User: The target is the helix-hairpin-helix DNA-binding motif class 1 domain-containing protein from Gammaproteobacteria.
Target sequence: MVKLLKRMLFLVSLLGSGLLFAEPVNVNTADAAQIAIALDGIGMTKAEEIVRYRETHGPFLSTDDLLKVKGIGEKTVEKNRENIEFQHDPGPQ
Starting binder sequence: SPLVKRLISFVALFISEIIRVLEENEDDEEAEEEARLAIELFNLILRENPEVARVVREHPDEILRAVREKLAQ

Computed backbone of the complex, before any changes:
Amino acid sequence: MVKLLKRMLFLVSLLGSGLLFAEPVNVNTADAAQIAIALDGIGMTKAEEIVRYRETHGPFLSTDDLLKVKGIGEKTVEKNRENIEFQHDPGPQ
Amino acid sequence: SPLVKRLISFVALFISEIIRVLEENEDDEEAEEEARLAIELFNLILRENPEVARVVREHPDEILRAVREKLAQ
Repeated sequence: MVKLLKRMLFLVSLLGSGLLFAEPVNVNTADAAQIAIALDGIGMTKAEEIVRYRETHGPFLSTDDLLKVKGIGEKTVEKNRENIEFQHDPGPQ
Repeated sequence: SPLVKRLISFVALFISEIIRVLEENEDDEEAEEEARLAIELFNLILRENPEVARVVREHPDEILRAVREKLAQ
């Protein structure tokens, strides 16, 4: 419940930051809202499943890994293929 | 236009999340209050961001279609 306002404020921050317009979307680093905005046929529920999957099973290495997420099929991956990035970001961690 | 498409998707997600919360939480006063605040925030976004307001004004059917798609996902 309380989470609606936090989610809306996060969406506003995306608008102000310019991250909405980054192409392609990195499915290993992007938040669920960014994924839902960037990918056709993926709403907030499926985007949250993507984030949950990478948190429990490790980063996506290919589109084949995305097919393992519940509710994501070949047609969805195919129509978004050119808009999906899997760049590994090693970061200082 | 890639920019227009991304703004349509942004607006559609904003709207669909408000609708989803209200549908999933009928008769919940807290949910209703949060939705009212989110609608006020949406109005503020339109006032402060003329490009977003222009997209809403010029592409209402695409936004409505996108809202329905986001709610189905």
The structures here are models, so every effect on binding is a computed prediction, not a measurement. Trial 1 is E30D. In the starting model, binder residue E30, on helix 2, packs against the target's M1. What does E30D do to binding?

Expert: Nothing notable; predicted binding holds steady, and the parent sequence stays as it is. D30 has no steady contact with the target, and nearby N25 also loses its contact with target M1. Aspartate keeps the negative charge on a shorter side chain, which probably explains the lost reach. This edge contact seems to matter little.

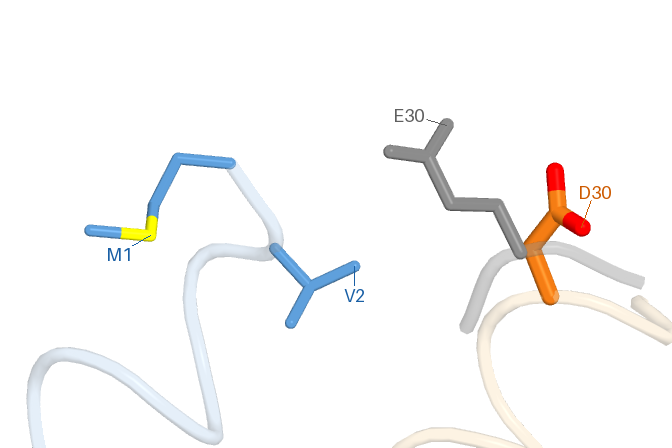
E30D near target residues M1 and V2, with the old side chain in gray, the new one in orange and the target in blue. Here and below, any dashes link polar atoms that lie close in one sampled model; only those that persist from model to model count as bonds in the text.

User: Trial 2 is A38Q, also on helix 2. A38 makes only slight contact with target L4 and M8. Is this binder improved by A38Q?

Expert: It appears not; predicted binding worsens, and the mutation is dropped. Q38 has no reliably modeled position, so there are no new contacts to read. A likely reason is size: glutamine is much bulkier than alanine, at a spot where the original side chain is tiny.

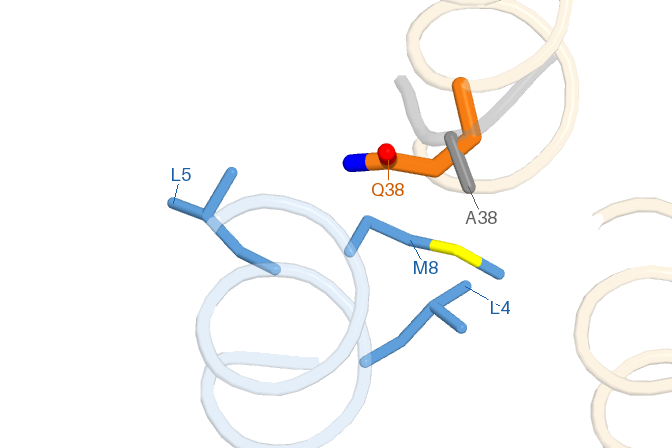
A38Q near target residues L4, L5 and M8.

User: Trial 3 is K70E, on helix 4. The K70 side chain hydrogen-bonds to the backbone of target A36. Is the K70E variant a stronger binder?

Expert: No, it is predicted to bind about as well, so K70 stays. The E70 side chain hydrogen-bonds to the backbone of target M44 instead. Elsewhere, R6 trades packing on target F21 for packing on I37, and S9 loses its hydrogen bond to the I37 backbone. Backbone groups can pair with either a lysine or a glutamate, which may be why reversing the charge costs so little.

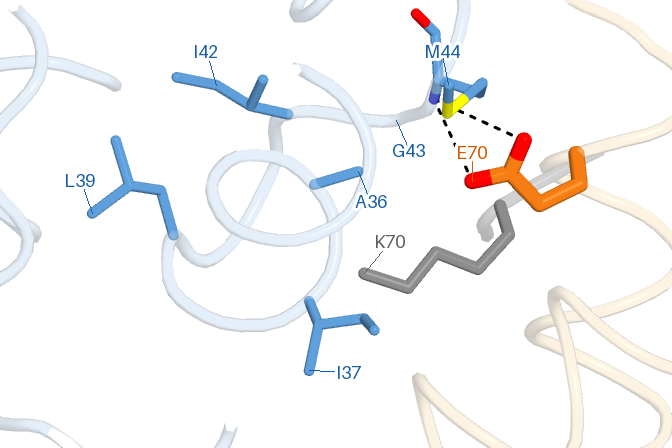
K70E near target residues A36, I37, L39, I42, G43 and M44.

User: Trial 4 joins two mutations on helix 1, F14V + E17Y. F14 packs on target M8 and L11. E17 packs on target R7, M8 and M44, and forms a salt bridge with R7. Pick the right word for the F14V + E17Y variant's binding: stronger or weaker?

Expert: Weaker, by prediction, and the parent sequence is unchanged. Neither new side chain is placed with confidence. The pair gives up a large aromatic group and a negative charge facing target R7, and either loss could hurt. Because the mutations are tried together, the blame can't be divided.

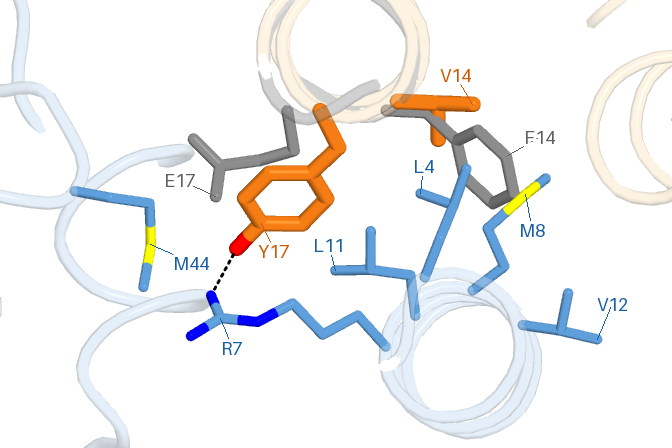
F14V + E17Y near target residues L4, R7, M8, L11, V12 and M44.

User: Trial 5 returns to position 38 with A38S. The parent sequence still has A38, lightly touching target L4 and M8. How's binding affected by A38S?

Expert: Positively, according to the prediction, and S38 joins the parent sequence. S38 now packs on target L4, while neighboring E34 shifts its side-chain hydrogen bond from the backbone of target V2 to that of L5. Serine is nearly as small as alanine, so it probably fits where the bulkier glutamine does not.

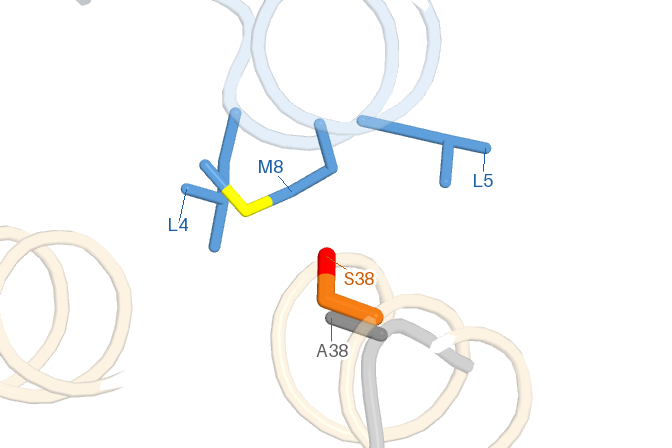
A38S near target residues L4, L5 and M8.

User: Trial 6 is R20W + S38I. R20, on helix 1, hydrogen-bonds to target T45 but sits close to target R7, which has the same charge. S38 packs on target L4. True or false: R20W + S38I makes the binder a weaker binder of the target.

Expert: True, it is predicted to become much weaker, so R20 and S38 both stay. Neither W20 nor I38 has a dependable modeled position. Both replacements are bulkier than what they replace, and crowding is a plausible cause, but the trial can't say which mutation does the harm.

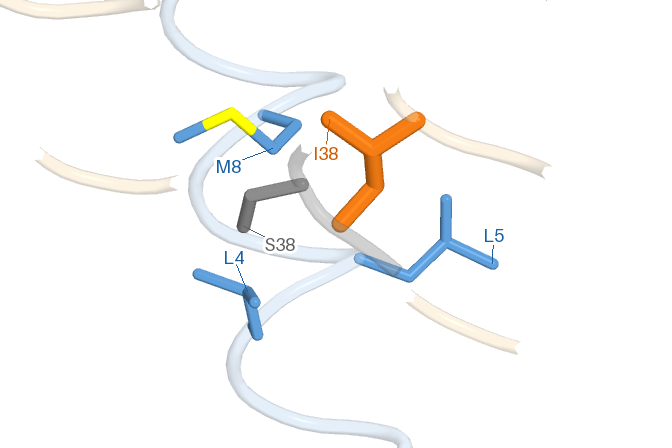
S38I, from the pair R20W + S38I, near target residues L4, L5 and M8.

User: Trial 7 is L13G, on helix 1. L13 packs on target L11, A36, I37 and M44. What does L13G do to binding?

Expert: It weakens binding by a large margin in the predictions, and L13 is kept. G13 can't be placed confidently. Glycine has no side chain to fill the space leucine occupies among these nonpolar target residues, which is the likely reason.

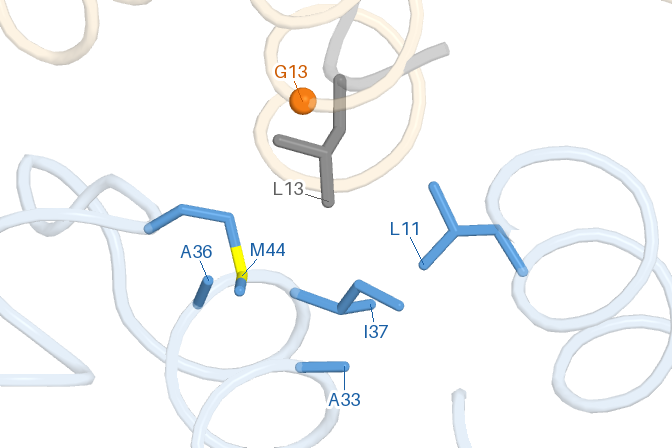
L13G near target residues L11, A33, A36, I37 and M44.

User: Trial 8 is V21P, near the far end of helix 1. V21 packs on target L4. Is this binder improved by V21P?

Expert: It appears not; predicted binding worsens, and V21 stays. P21 still packs on target L4, so the direct contact survives. The losses are elsewhere: L13 no longer packs on target L11, and E34 loses its hydrogen bonds to the backbone of L4 and L5. Proline fits poorly within a helix, so a disturbed helix is a reasonable suspicion.

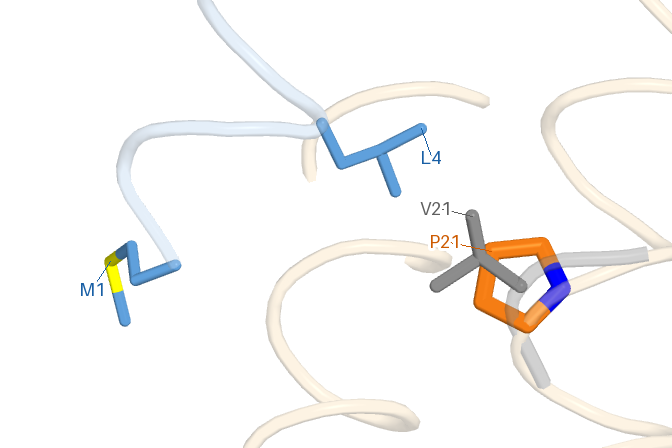
V21P near target residues M1 and L4.

User: Trial 9 is L37V, on helix 2. L37 packs on target L5. Is the L37V variant a stronger binder?

Expert: No, it is expected to bind about as well, and L37 remains. V37 keeps the packing on target L5, while S38 moves its contact from target L4 to M8. Valine is smaller but still nonpolar, which is probably enough here.

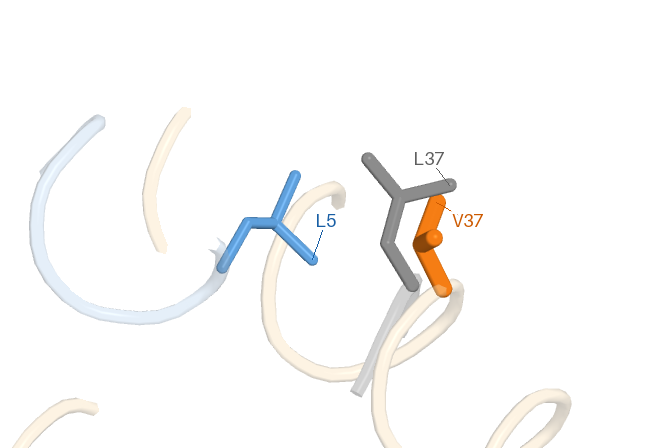
L37V near target residue L5.

User: Trial 10 goes the other way in size at the same position, with L37F. L37 still packs on target L5. Pick the right word for the L37F variant's binding: stronger or weaker?

Expert: Neither; the two are predicted to be about equal, so L37 stays. F37 also packs on target L5. Q73 gains a side-chain hydrogen bond to the backbone of target I42, but L13 loses target L11 and L41 loses target M8. With valine and phenylalanine both tolerated, nonpolar character seems to matter more here than exact size.

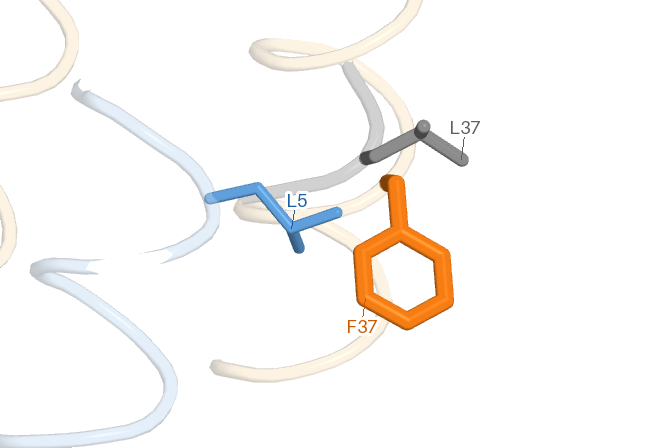
L37F near target residue L5.

User: Trial 11 is R6H, on helix 1. The R6 side chain hydrogen-bonds to the backbone of target L20 and A22 and to N83, forms a salt bridge with target E23, and packs on F21 and A38. How's binding affected by R6H?

Expert: Negatively, by prediction, and R6 is retained. H6 contacts only target E23, by a hydrogen bond and packing. Histidine is shorter than arginine, so it probably can't reach the other partners.

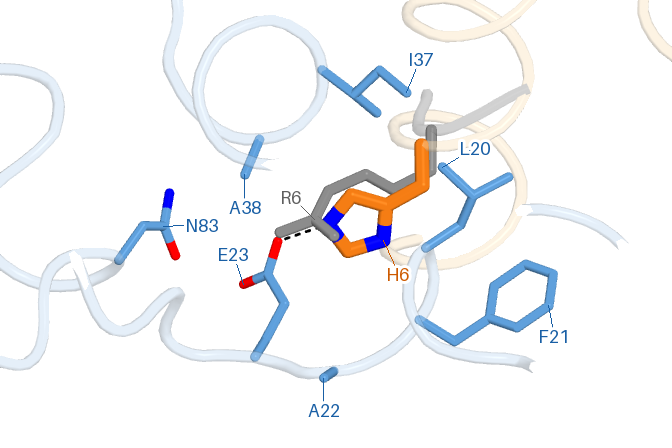
R6H near target residues L20, F21, A22, E23, I37, A38 and N83.

User: Trial 12 is K5F, next door on helix 1. K5 lies near target D40, with only slight contact in the current model. True or false: K5F makes the binder a weaker binder of the target.

Expert: True, it is predicted to become weaker, and K5 stays. F5 actually packs more firmly on target D40, so more contact does not mean better binding here. Phenylalanine has no positive charge to offer the acidic D40, a likely cost. Contacts from S38, K70 and Q73 to the target are also lost.

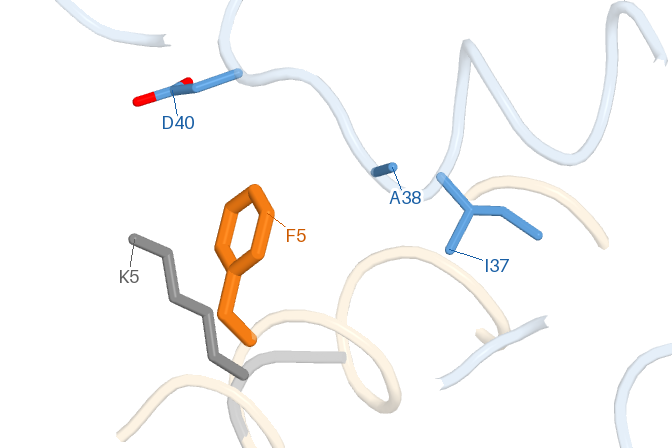
K5F near target residues I37, A38 and D40.

User: Trial 13 is L13E. L13 packs on target L11, A36, I37 and M44. What does L13E do to binding?

Expert: It weakens binding severely in the predictions, so L13 is kept again. E13 has no trustworthy modeled position. Here the side chain is large enough, but it probably brings a negative charge into nonpolar surroundings. With L13G, this suggests that the position needs both bulk and nonpolar character.

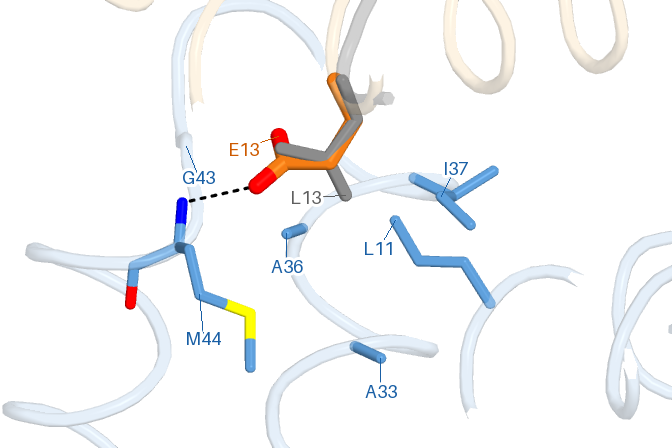
L13E near target residues L11, A33, A36, I37, G43 and M44.

User: Trial 14 repeats E30D, now with S38 in the parent sequence. E30 again packs on target M1. Is this binder improved by E30D?

Expert: It appears not; nothing changes in the prediction, and E30 stays. D30 makes only marginal contact with target M1, and S38 loses its packing on target L4. As before, the charge is kept and the reach shortened, with little apparent consequence.

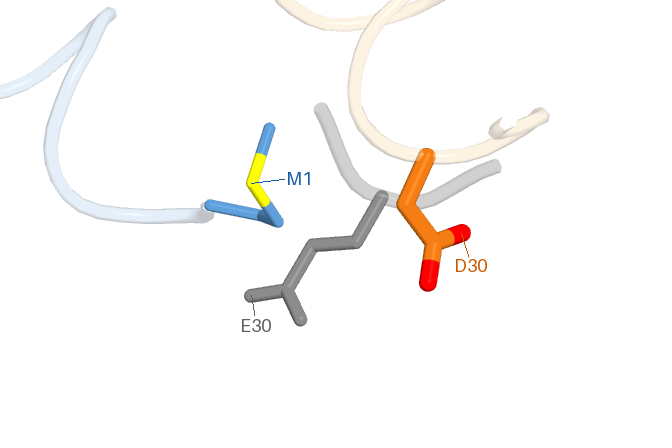
E30D near target residue M1, in the parent sequence carrying S38.

User: Trial 15 is Q73N, at the binder's C-terminal end. Q73 packs on target G41, I42 and K46, and hydrogen-bonds to K46 through both its side chain and its backbone. Is the Q73N variant a stronger binder?

Expert: Yes, stronger, by prediction, and N73 enters the parent sequence. N73 keeps all of those contacts and adds a backbone-to-backbone hydrogen bond with target G43. Asparagine is the shorter amide, which may let the chain end settle closer, though that is only an inference.

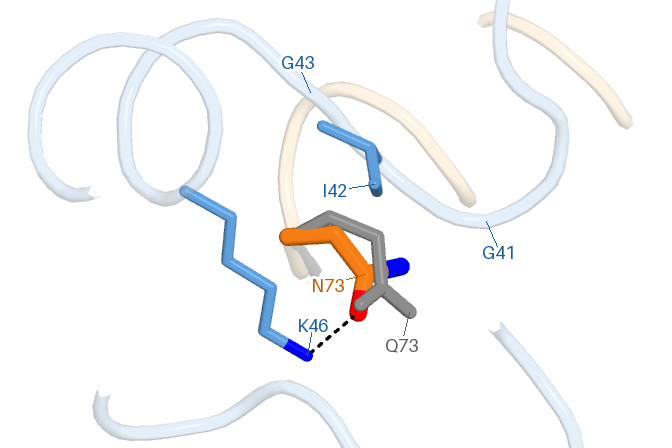
Q73N near target residues G41, I42, G43 and K46.

User: Trial 16 is I45V, on helix 2. I45 packs on target V12. Pick the right word for the I45V variant's binding: stronger or weaker?

Expert: Stronger, as predicted, and V45 is carried forward. The contacts don't explain why: V45 packs on the same target V12, and the only other change is that R6 no longer packs on target E23. Valine is slightly smaller and equally nonpolar, so the contact is at least preserved.

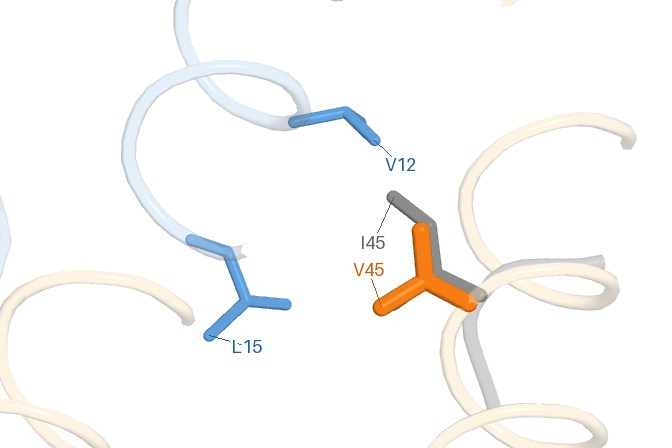
I45V near target residues V12 and L15.

User: Trial 17 is V21F + V67F. V21, on helix 1, packs on target L4. V67, on helix 4, has no steady contact with the target. How's binding affected by V21F + V67F?

Expert: Positively, in the predictions, and both mutations join the parent sequence. F21 still packs on target L4, and F67 still lacks a steady target contact. E34 now packs on target L4, and the K70 side chain gains a hydrogen bond to the L39 backbone, while L13 loses target L11. A larger nonpolar surface at F21 may help, but the trial doesn't separate it from V67F.

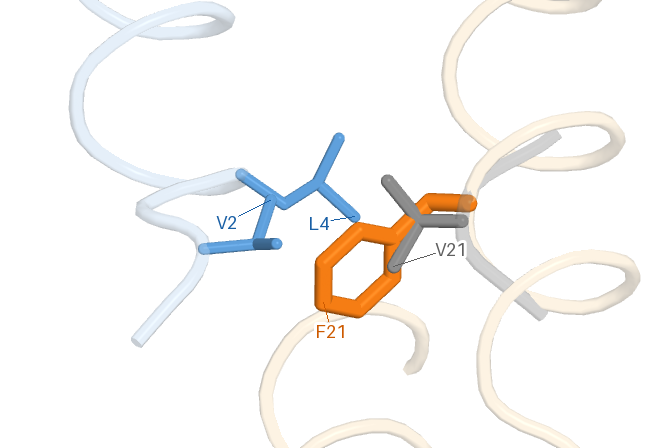
V21F, from the pair V21F + V67F, near target residues V2 and L4.

User: Trial 18 is L7E + S38T. L7, on helix 1, packs on target F21, and S38 packs on target L4. True or false: L7E + S38T makes the binder a weaker binder of the target.

Expert: True, it is predicted to become weaker, and the parent sequence stands. E7 still packs on target F21, and T38 packs on both L4 and M8, so the direct contacts don't show the problem. A charge at E7 beside aromatic F21 is one plausible cost, but T38 can't be cleared of blame.

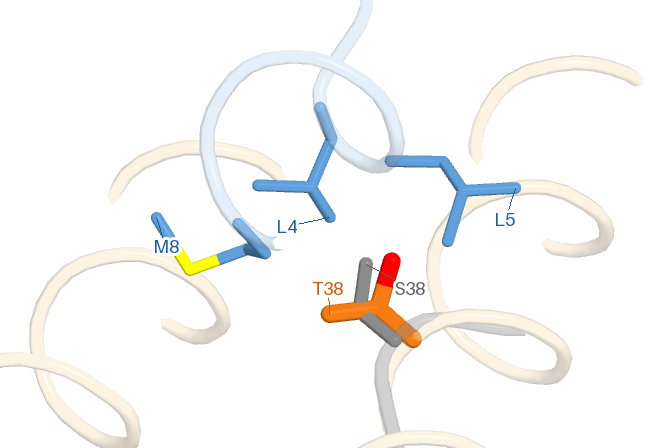
S38T, from the pair L7E + S38T, near target residues L4, L5 and M8.

User: Which sequence is the overall best, then?

Expert: The one carrying A38S, Q73N, I45V, V21F and V67F, which is predicted to bind far more strongly than the starting design.
Final binder sequence: SPLVKRLISFVALFISEIIRFLEENEDDEEAEEEARLSIELFNLVLRENPEVARVVREHPDEILRAFREKLAN

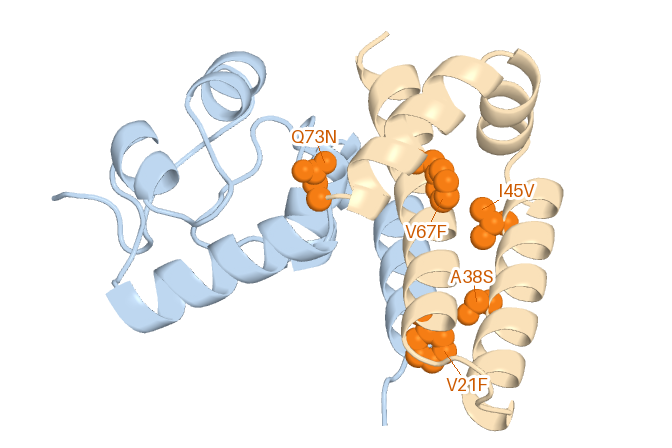
The whole final complex, with the target in pale blue, the binder in pale orange and the side chains that differ from the start as orange spheres.

User: What does this target want from a binder?

Expert: The predictions favor a nonpolar stripe on helix 1, flanked by well-placed charges. L13 is the clearest case: it needs a bulky nonpolar side chain against target A36 and I37, and both glycine and glutamate are very costly. F14 and E17 seem worth keeping, one for its packing on M8 and L11 and the other for its salt bridge with R7, though they are only tested together.

At the other end of helix 1, position 6 favors the long, positively charged arginine over histidine, and position 5 favors lysine near acidic D40 over phenylalanine. L7 probably should stay nonpolar against F21, but its only test is paired with S38T. Position 21 suits a nonpolar residue against L4; proline is best avoided, and phenylalanine looks promising only as part of a pair.

On helix 2, position 38 favors a small side chain, with serine best so far and glutamine unfavorable; isoleucine and threonine appear only in weaker pairs. Position 37 accepts leucine, valine or phenylalanine against L5, and position 45 favors valine against V12. Position 30 tolerates either acid. Position 70 tolerates lysine or glutamate, at least in the starting design, and asparagine is favored at position 73, beside G41 to K46.